# Editing a nanobody against a YCII-related domain-containing protein

The target, a YCII-related domain-containing protein from Mycoplasmatota: MKTFIYQLKLDPRLYDNHAWTDEGKKAVECHYIRLKEDFEKGIIIHVGRTEDPTYDGFGIVVFNALSIEEAKAYMLDDPAVKGGQMTAKVFPYKQAFHQ

The starting binder, a 126-residue nanobody: QVQLQESGGGLVQAGGSLRLSCAASGNTISTYTMGWYRQAPGKERELVASITTSGSTKYADSVKGRFTISRDNAKNTVYLQMNSLKPEDTAVYYCAAHRPFYVGGEPAIGAYYTYWGQGTQVTVSS

Predicted starting complex, target first:
């Protein structure tokens, strides 16, 4: 098992409220539920977000996977990424200090 | 729903000052992070300044030391004081109100609703 991080950003189009759909709202709900469940299962180490709602804001998911290929597949399977509400990038990640 | 209306734009000479106002209606702004954005012709809209519910502020590098965002929750209004104006500050300025997208009482990661004003033109002549 290796550690990875993926960074999430709200798609810039969704700064227009008219671009939100019921399907998009549900995708964000499913995204939240999946992250919470996978944290409880021990797949995810840490999930957090900046408290910045502007274009500078982002979220992070720190998790374990067998390879970068598996980590990318996990990121792309995120309901909000798959649905296009958020964009994401995945990186190999080193936890330097943690509780 | 919150509705936002900007005012205070206009034509000003370089080195001058303007104060923009953003009046909110339909809801109180006390629970929103408020922002000023600008869009120059041919460019994408960019964040200029933001102020959180607790009063913490953030500024674009290009305006630091010249612009000040403030909020008056009692008047349901946000301000942008713009000093030492440059021709590069010429743009339409938009007020924005951001609130989290909530799932089961918790803010969803990276998801916000944003309400926009109509914009006010600021033109800085050389």
């Amino acid at each position: 098992m290796k550690t990875f991080i993926y960074q999430l950003k709200l798609d810039p189009r969704l700064y227009d409220n008219h671009a939100w759909t019921d399907e998009g709202k549900k995708a964000v709900e499913c995204h939240y539920i999946r992250l919470k469940e996978d944290f409880e299962k021990g797949i995810i180490i840490h999930v957090g977000r900046t408290e910045d709602p502007t274009y500078d804001g982002f979220g992070i998911v720190v998790f374990n996977a067998l390879s970068i290929e598996e980590a990318k597949a996990y990121m792309l399977d995120d309901p909000a990424v798959k649905g296009g509400q958020m964009t994401a990038k995945v990186f190999p990640y080193k936890q330097a200090f943690h509780q | 729903q919150v509705q936002l209306q900007e005012s205070g734009g206009g034509l000003v000479q370089a080195g001058g000052s303007l104060r923009l106002s953003c009046a909110a209606s339909g809801n109180t702004i006390s629970t929103y992070t408020m922002g000023w954005y600008r869009q120059a012709p041919g460019k994408e809209r960019e964040l200029v300044a933001s102020i959180t519910t607790s009063g913490s502020t953030k500024y674009a590098d290009s305006v630091k030391g010249r612009f000040t965002i403030s909020r008056d929750n009692a008047k349901n209004t946000v301000y942008l004081q713009m000093n030492s104006l440059k021709p590069e500050d010429t743009a339409v300025y938009y007020c924005a109100a951001h609130r989290p997208f909530y799932v089961g009482g918790e803010p969803a990661i990276g998801a916000y609703y944003t309400y926009w004003g109509q914009g006010t033109q600021v033109t800085v002549s050389s």

All structures and binding outcomes here are computed predictions, and none has been measured. Numbering runs sequentially along each chain rather than following an antibody scheme.

The target's site spans helices (Tyr15, Asn17, Lys25, Val28, Tyr32), a strand (Val47, Arg49) and loops (Trp20, Asp52, Pro53, Asp56). The nanobody meets it mainly through CDR3, its third binding loop, while Lys58 in CDR2 forms salt bridges with both aspartates.

Each round edits the reference, the best design so far. Residues belong to the binder unless assigned to the target.

## Round 1: glutamine in place of both Thr114 and Tyr115

The double glutamine variant's predicted affinity falls sharply. In the reference, Thr114 rests against target Tyr15, and Tyr115 against target Asn17. The variant cannot be placed reliably, perhaps because flexible, polar side chains replace that packing poorly.

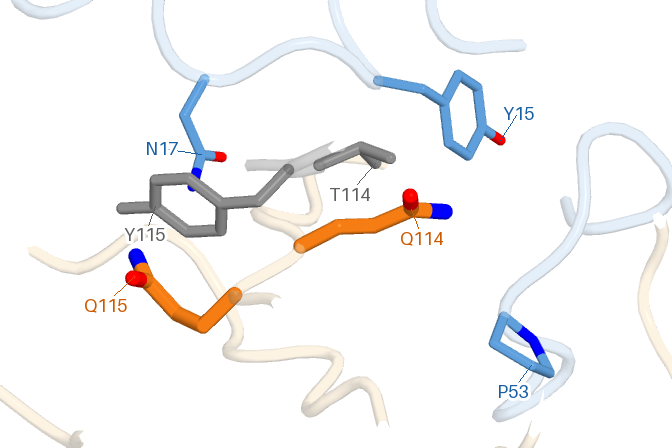
Gln114 and Gln115 with target Tyr15, Asn17 and Pro53; old side chains are gray, new ones orange and target residues blue. Only one of the repeated predictions is pictured each time, with dashes for its possible hydrogen bonds; only those that persist from model to model count as bonds in the text.

## Round 2: serine in place of Thr33, leucine in place of Phe101

The Ser33/Leu101 variant is expected to bind less tightly than the reference. Ser33 in CDR1 still meets target Pro53. Phe101 spans target Trp20, Lys25 and Val28, whereas leucine here reaches only Trp20. That loss may matter, though neither edit is tested alone.

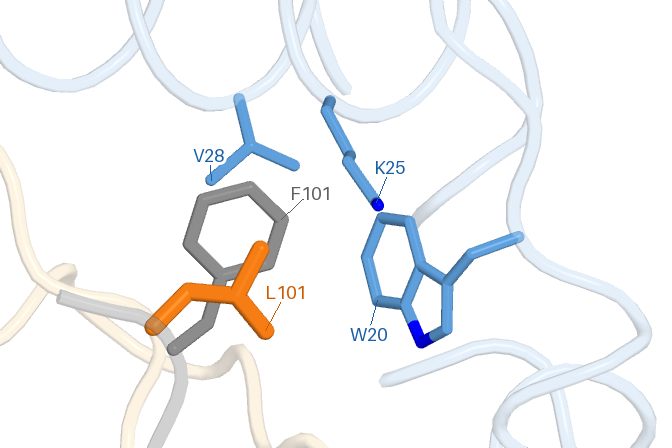
Leucine in place of Phe101, with target Trp20, Lys25 and Val28.

## Round 3: arginine in place of Ser56, glutamine in place of Gly110

With Arg56 and Gln110, modelled binding is better than the reference's. Gly110 only grazes the target, but glutamine packs against target Leu8, Lys9, Phe58 and Met86 and hydrogen-bonds to the target backbone at Gly57 and Gly59. It appears to fill vacant space while finding partners for its amide.

Position 56, previously without a lasting contact, merely brushes target Glu51, so glutamine is the likelier contributor. Both edits enter the reference.

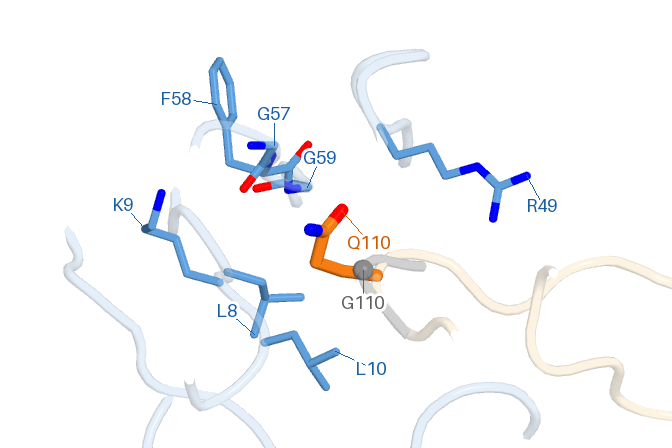
Glutamine in place of Gly110, with target Leu8, Lys9 and Gly57 to Gly59.

## Round 4: tryptophan in place of Pro107, glutamine in place of Tyr115

With Trp107 and Gln115 present, the binder's predicted hold loosens greatly. Pro107 lies against target Arg49, and Tyr115 against target Asn17, but the new contacts are uncertain. Exchanging rigid proline for a bulky ring system could reshape the loop.

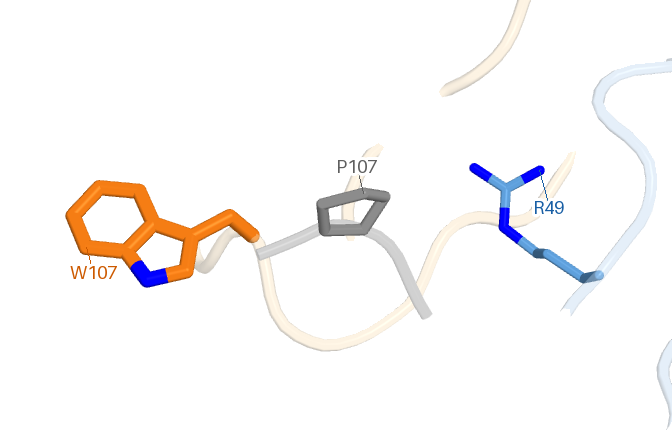
Tryptophan in place of Pro107, with target Arg49.

## Round 5: leucine in place of Phe101, glycine in place of Gln110, isoleucine in place of Thr114

This variant's computed affinity drops steeply, and no dependable bound structure emerges. Glycine removes the side chain gained in round 3, while the other edits alter residues touching target Trp20 and Tyr15. Their effects cannot be separated.

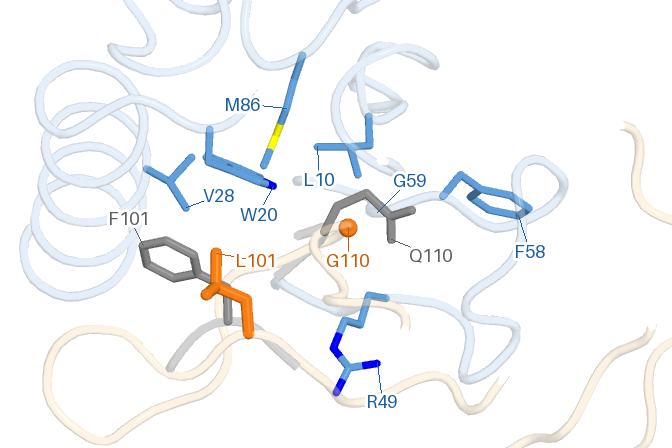
The Gly110 and Leu101 edits, with target Trp20, Val28, Phe58 and Met86.

## Round 6: methionine in place of His98, proline in place of Phe101, isoleucine in place of Tyr113

This variant is predicted to bind far less tightly. Three aromatic rings disappear: His98 from target Pro53, and Phe101 and Tyr113 from target Trp20 and Lys25. Proline may also distort the backbone, although the model is too uncertain to show this.

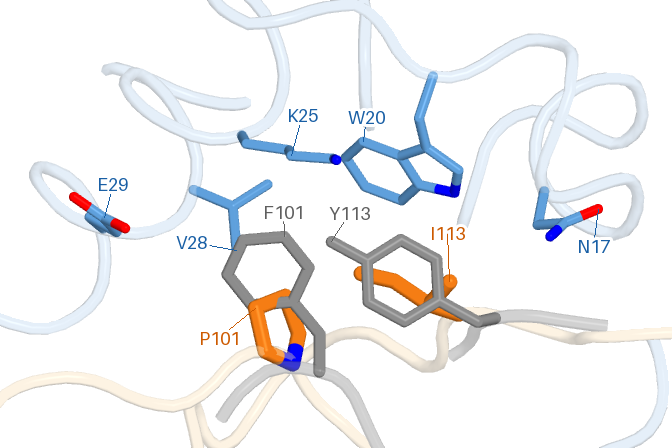
The Pro101 and Ile113 edits, with target Trp20, Lys25 and Val28.

## Round 7: tyrosine in place of His98, leucine in place of Tyr112

Predicted binding with Tyr98 and Leu112 is much worse. Both original rings contact target Pro53, and the variant has no trustworthy placement. Enlarging one side chain while shrinking the other may spoil the fit around that proline.

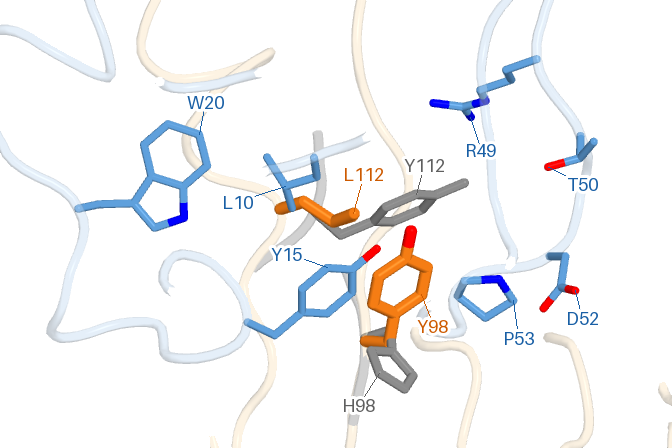
The Leu112 and Tyr98 edits overlaid on the reference pose, with target Leu10, Tyr15 and Pro53.

## Round 8: histidine in place of Arg99, leucine in place of both Phe101 and Tyr113

With these edits, the modelled hold tightens greatly. Leu101 keeps target Trp20, Lys25 and Val28 but loses Glu29. Position 113 shifts from target Trp20 and Lys25 to Asn17, and position 99 makes no stable contact before or after. Elsewhere, Val103 gains target Val28 and Tyr112 gains target Leu10, while Pro107 and Tyr115 lose their packing.

The loop may settle more comfortably, but these contacts do not explain so large a gain. Leu101 also appears in two earlier setbacks, so its value may depend on its neighbours. All three edits carry forward.

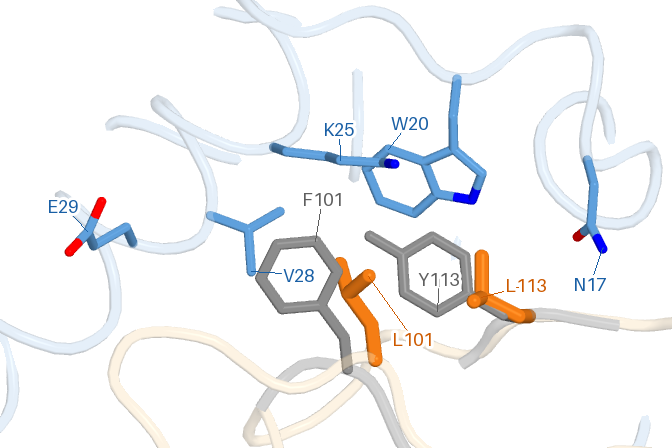
The Leu101 and Leu113 edits, with target Asn17, Trp20, Lys25 and Val28.

## Round 9: tyrosine in place of Lys58, proline in place of Ile109, leucine in place of Gln110

This variant's predicted affinity decreases sharply, leaving its position unresolved. Any of the edits could contribute. Tyrosine cannot form salt bridges with target Asp52 and Asp56, proline replaces a side chain touching target Tyr32 and Val47, and leucine lacks glutamine's hydrogen-bonding amide.

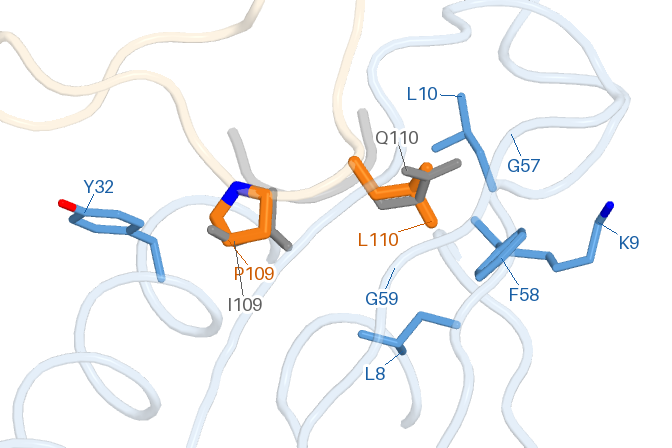
The Leu110 and Pro109 edits, with target Leu8, Tyr32, Gly57 and Phe58.

## Round 10: glycine in place of Gln110, phenylalanine in place of Tyr112

The Gly110/Phe112 variant is expected to bind much less tightly. Glycine gives up glutamine's packing and its hydrogen bond to target Gly57. Phe112 keeps target Pro53 but loses Leu10. The emptied space at 110 seems the likelier cause, mirroring round 3.

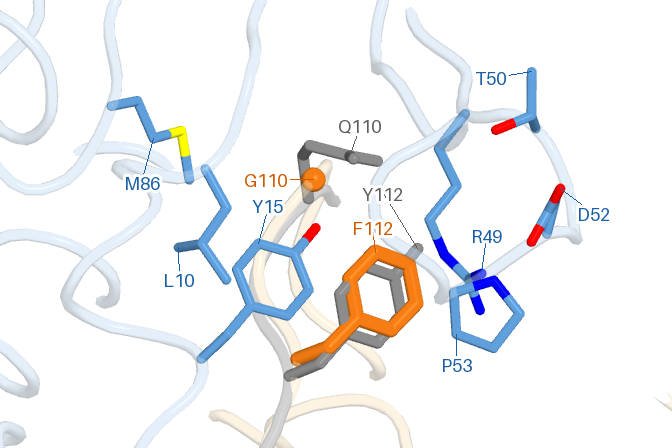
The Phe112 and Gly110 edits, with target Leu10, Arg49, Pro53 and Met86.

## Round 11: leucine in place of both Ile109 and Thr114

Computed binding with these two leucines is far worse. Ile109 contacts target Tyr32 and Val47, and Thr114 contacts target Tyr15, but their replacements cannot be located reliably. Both originals branch closer to the backbone than leucine, so shape may matter more than hydrophobicity.

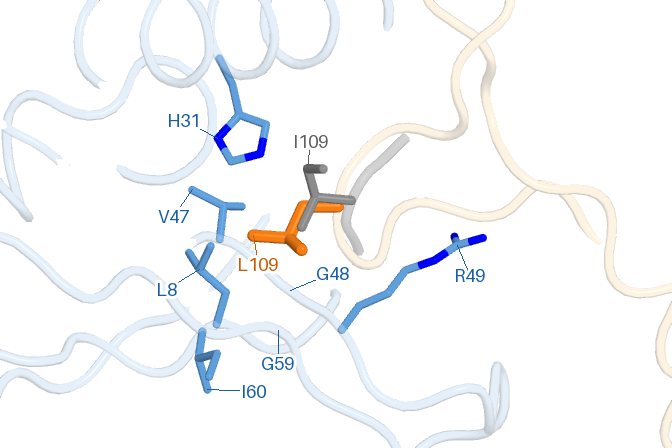
Leucine in place of Ile109, with target His31, Val47 and Arg49.

## Round 12: glutamate in place of Gln110, tryptophan in place of Leu113

Given Glu110 and Trp113, the predicted hold loosens greatly. Glutamate occupies much the same niche as glutamine and still bonds to the target backbone. Tryptophan adds target Trp20 and Lys25, while Leu101 and Val103 lose target Val28. Burying a charge or crowding the loop could outweigh the added contacts.

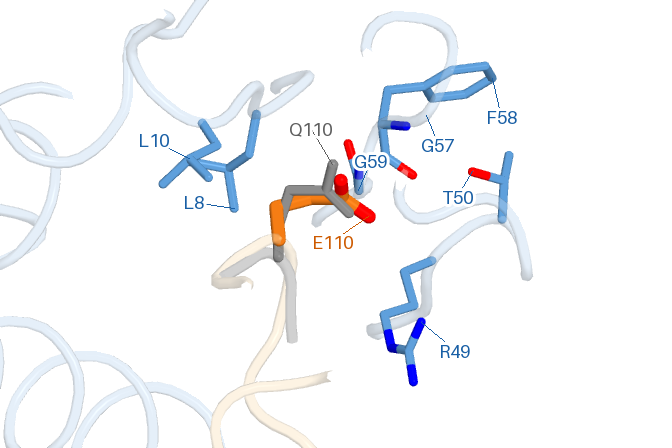
Glutamate in place of Gln110, with target Leu8, Phe58 and Gly59.

## Round 13: leucine in place of Thr33, arginine in place of Val103

The Leu33/Arg103 variant's modelled affinity falls steeply. Arginine trades valine's packing against target Val28, Glu29 and Tyr32 for a salt bridge with Glu29. Leu33 keeps target Pro53 and adds Glu51, while Lys58 loses its bridge to target Asp56. The new charge pair apparently fails to repay these losses.

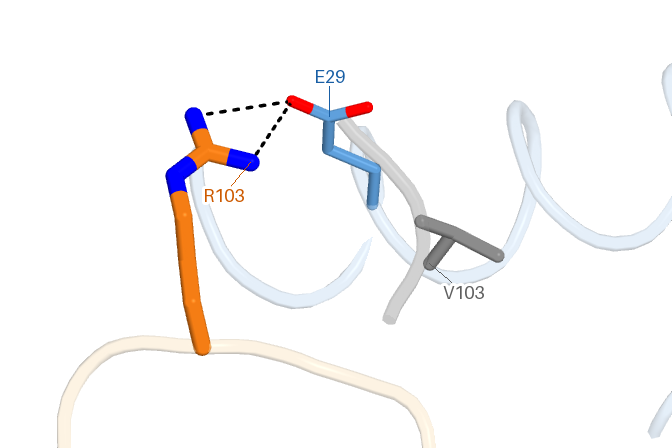
Arginine in place of Val103, with target Glu29 and the reference overlaid on the new pose.

## Round 14: aspartate in place of Tyr112, lysine in place of Thr114

The Asp112/Lys114 variant is predicted to bind far more weakly and finds no convincing pose. Tyr112 covers target Leu10 and Pro53, and Thr114 meets target Tyr15. These largely nonpolar surfaces probably offer charged groups little compensation for shedding water.

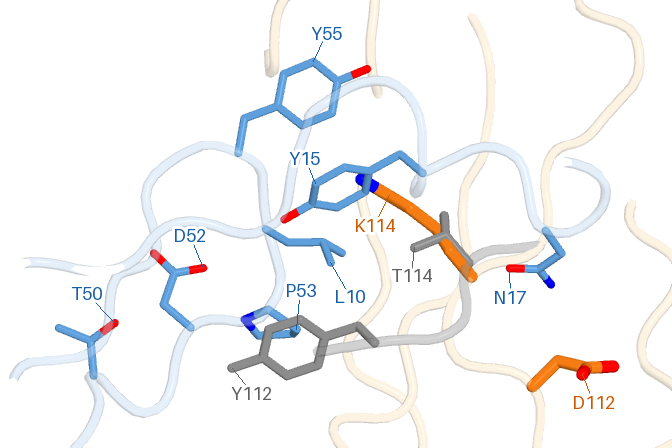
The Asp112 and Lys114 edits overlaid on the reference pose, with target Leu10, Tyr15 and Pro53.

## Round 15: serine in place of Thr31, phenylalanine in place of both His98 and Tyr112

Predicted binding after these edits is better than the reference's. Phe98 retains histidine's contacts with target Tyr15, Pro53 and Thr54. Phe112 keeps target Leu10 and Pro53, adds Arg49 and gains a backbone hydrogen bond to target Trp20. Neither residue at 31 makes a lasting contact.

Less polar rings may suit this patch, though no edit is isolated. Phe112's presence here also points to Gly110 as the trouble in round 10. All three edits are kept.

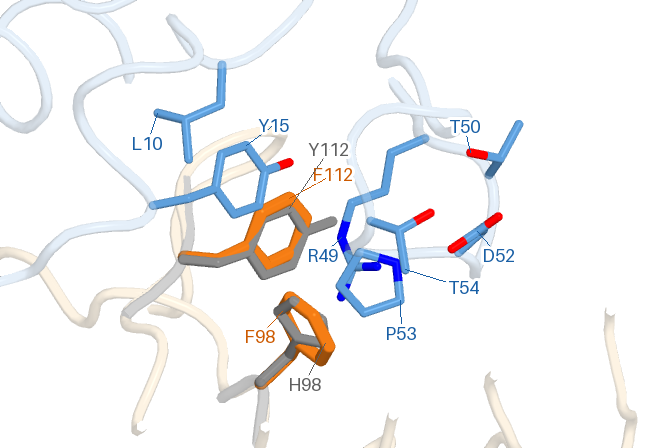
The Phe112 and Phe98 edits, with target Leu10, Tyr15, Arg49 and Pro53.

## Round 16: isoleucine in place of Leu101, leucine in place of Phe112

With Ile101 and Leu112, the computed hold weakens greatly, and the new contacts are unclear. Isoleucine changes the branching beside target Trp20, Lys25 and Val28. Leucine removes the ring against target Pro53, as in round 7, suggesting that position 112 prefers an aromatic.

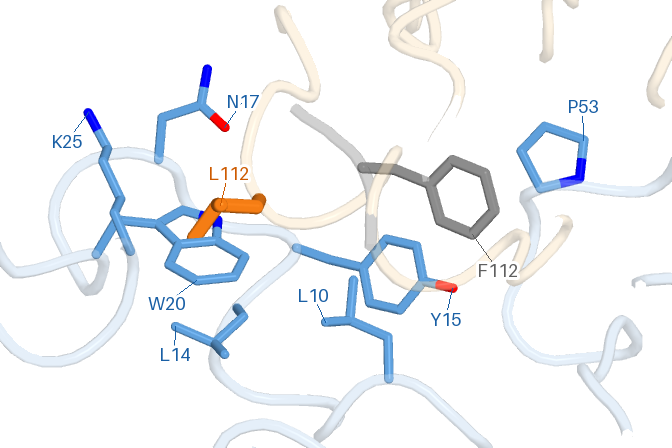
Leucine in place of Phe112, overlaid on the reference pose, with target Leu10, Trp20 and Pro53.

## Round 17: isoleucine in place of Thr33, alanine in place of Leu101

The Ile33/Ala101 variant's predicted affinity drops sharply, with no reliable complex to inspect. Alanine is probably too short to cover target Trp20, Lys25 and Val28 as leucine does, and isoleucine may crowd threonine's partner, target Pro53.

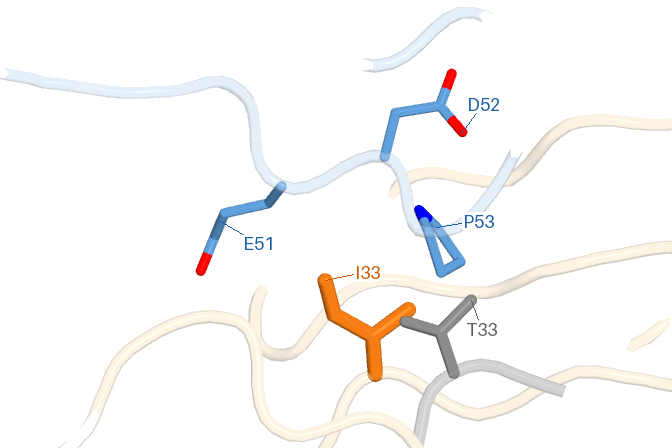
Isoleucine in place of Thr33, with target Glu51, Asp52 and Pro53.

## What the target wants from a binder

The best design comes from round 15 and is predicted to bind far better than the start, through a confidently modelled interface. It carries Ser31, Arg56, Phe98, His99, Leu101, Gln110, Phe112 and Leu113.

Its sequence: QVQLQESGGGLVQAGGSLRLSCAASGNTISSYTMGWYRQAPGKERELVASITTSGRTKYADSVKGRFTISRDNAKNTVYLQMNSLKPEDTAVYYCAAFHPLYVGGEPAIQAFLTYWGQGTQVTVSS

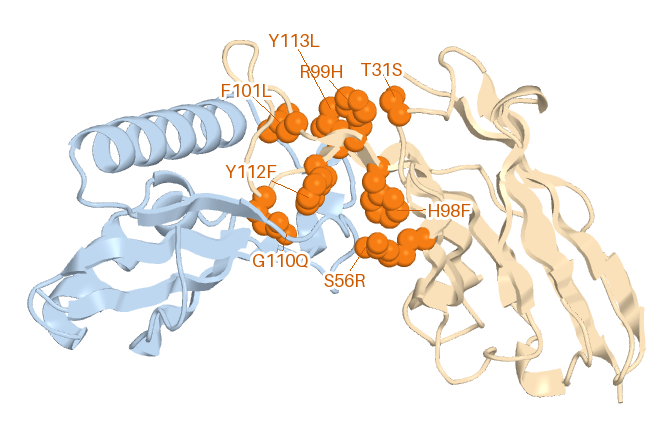
The final complex, with the target pale blue, the binder pale orange and changed side chains as orange spheres.

The predictions favor a neutral glutamine at 110, reaching the target backbone near Gly59, and phenylalanines at 98 and 112 around target Pro53. They also favor moderately sized hydrophobic side chains: Leu101 and Leu113 beside target Trp20, and Val103 and Ile109 against target Tyr32. Lys58 supplies a positive charge for target Asp52 and Asp56, and compact threonines remain at 33 and 114.

They disfavor glycine at 110, losing the ring at 112, and new charges or prolines at CDR3 packing positions. Because every round combines edits, these preferences apply most securely in the combinations tried.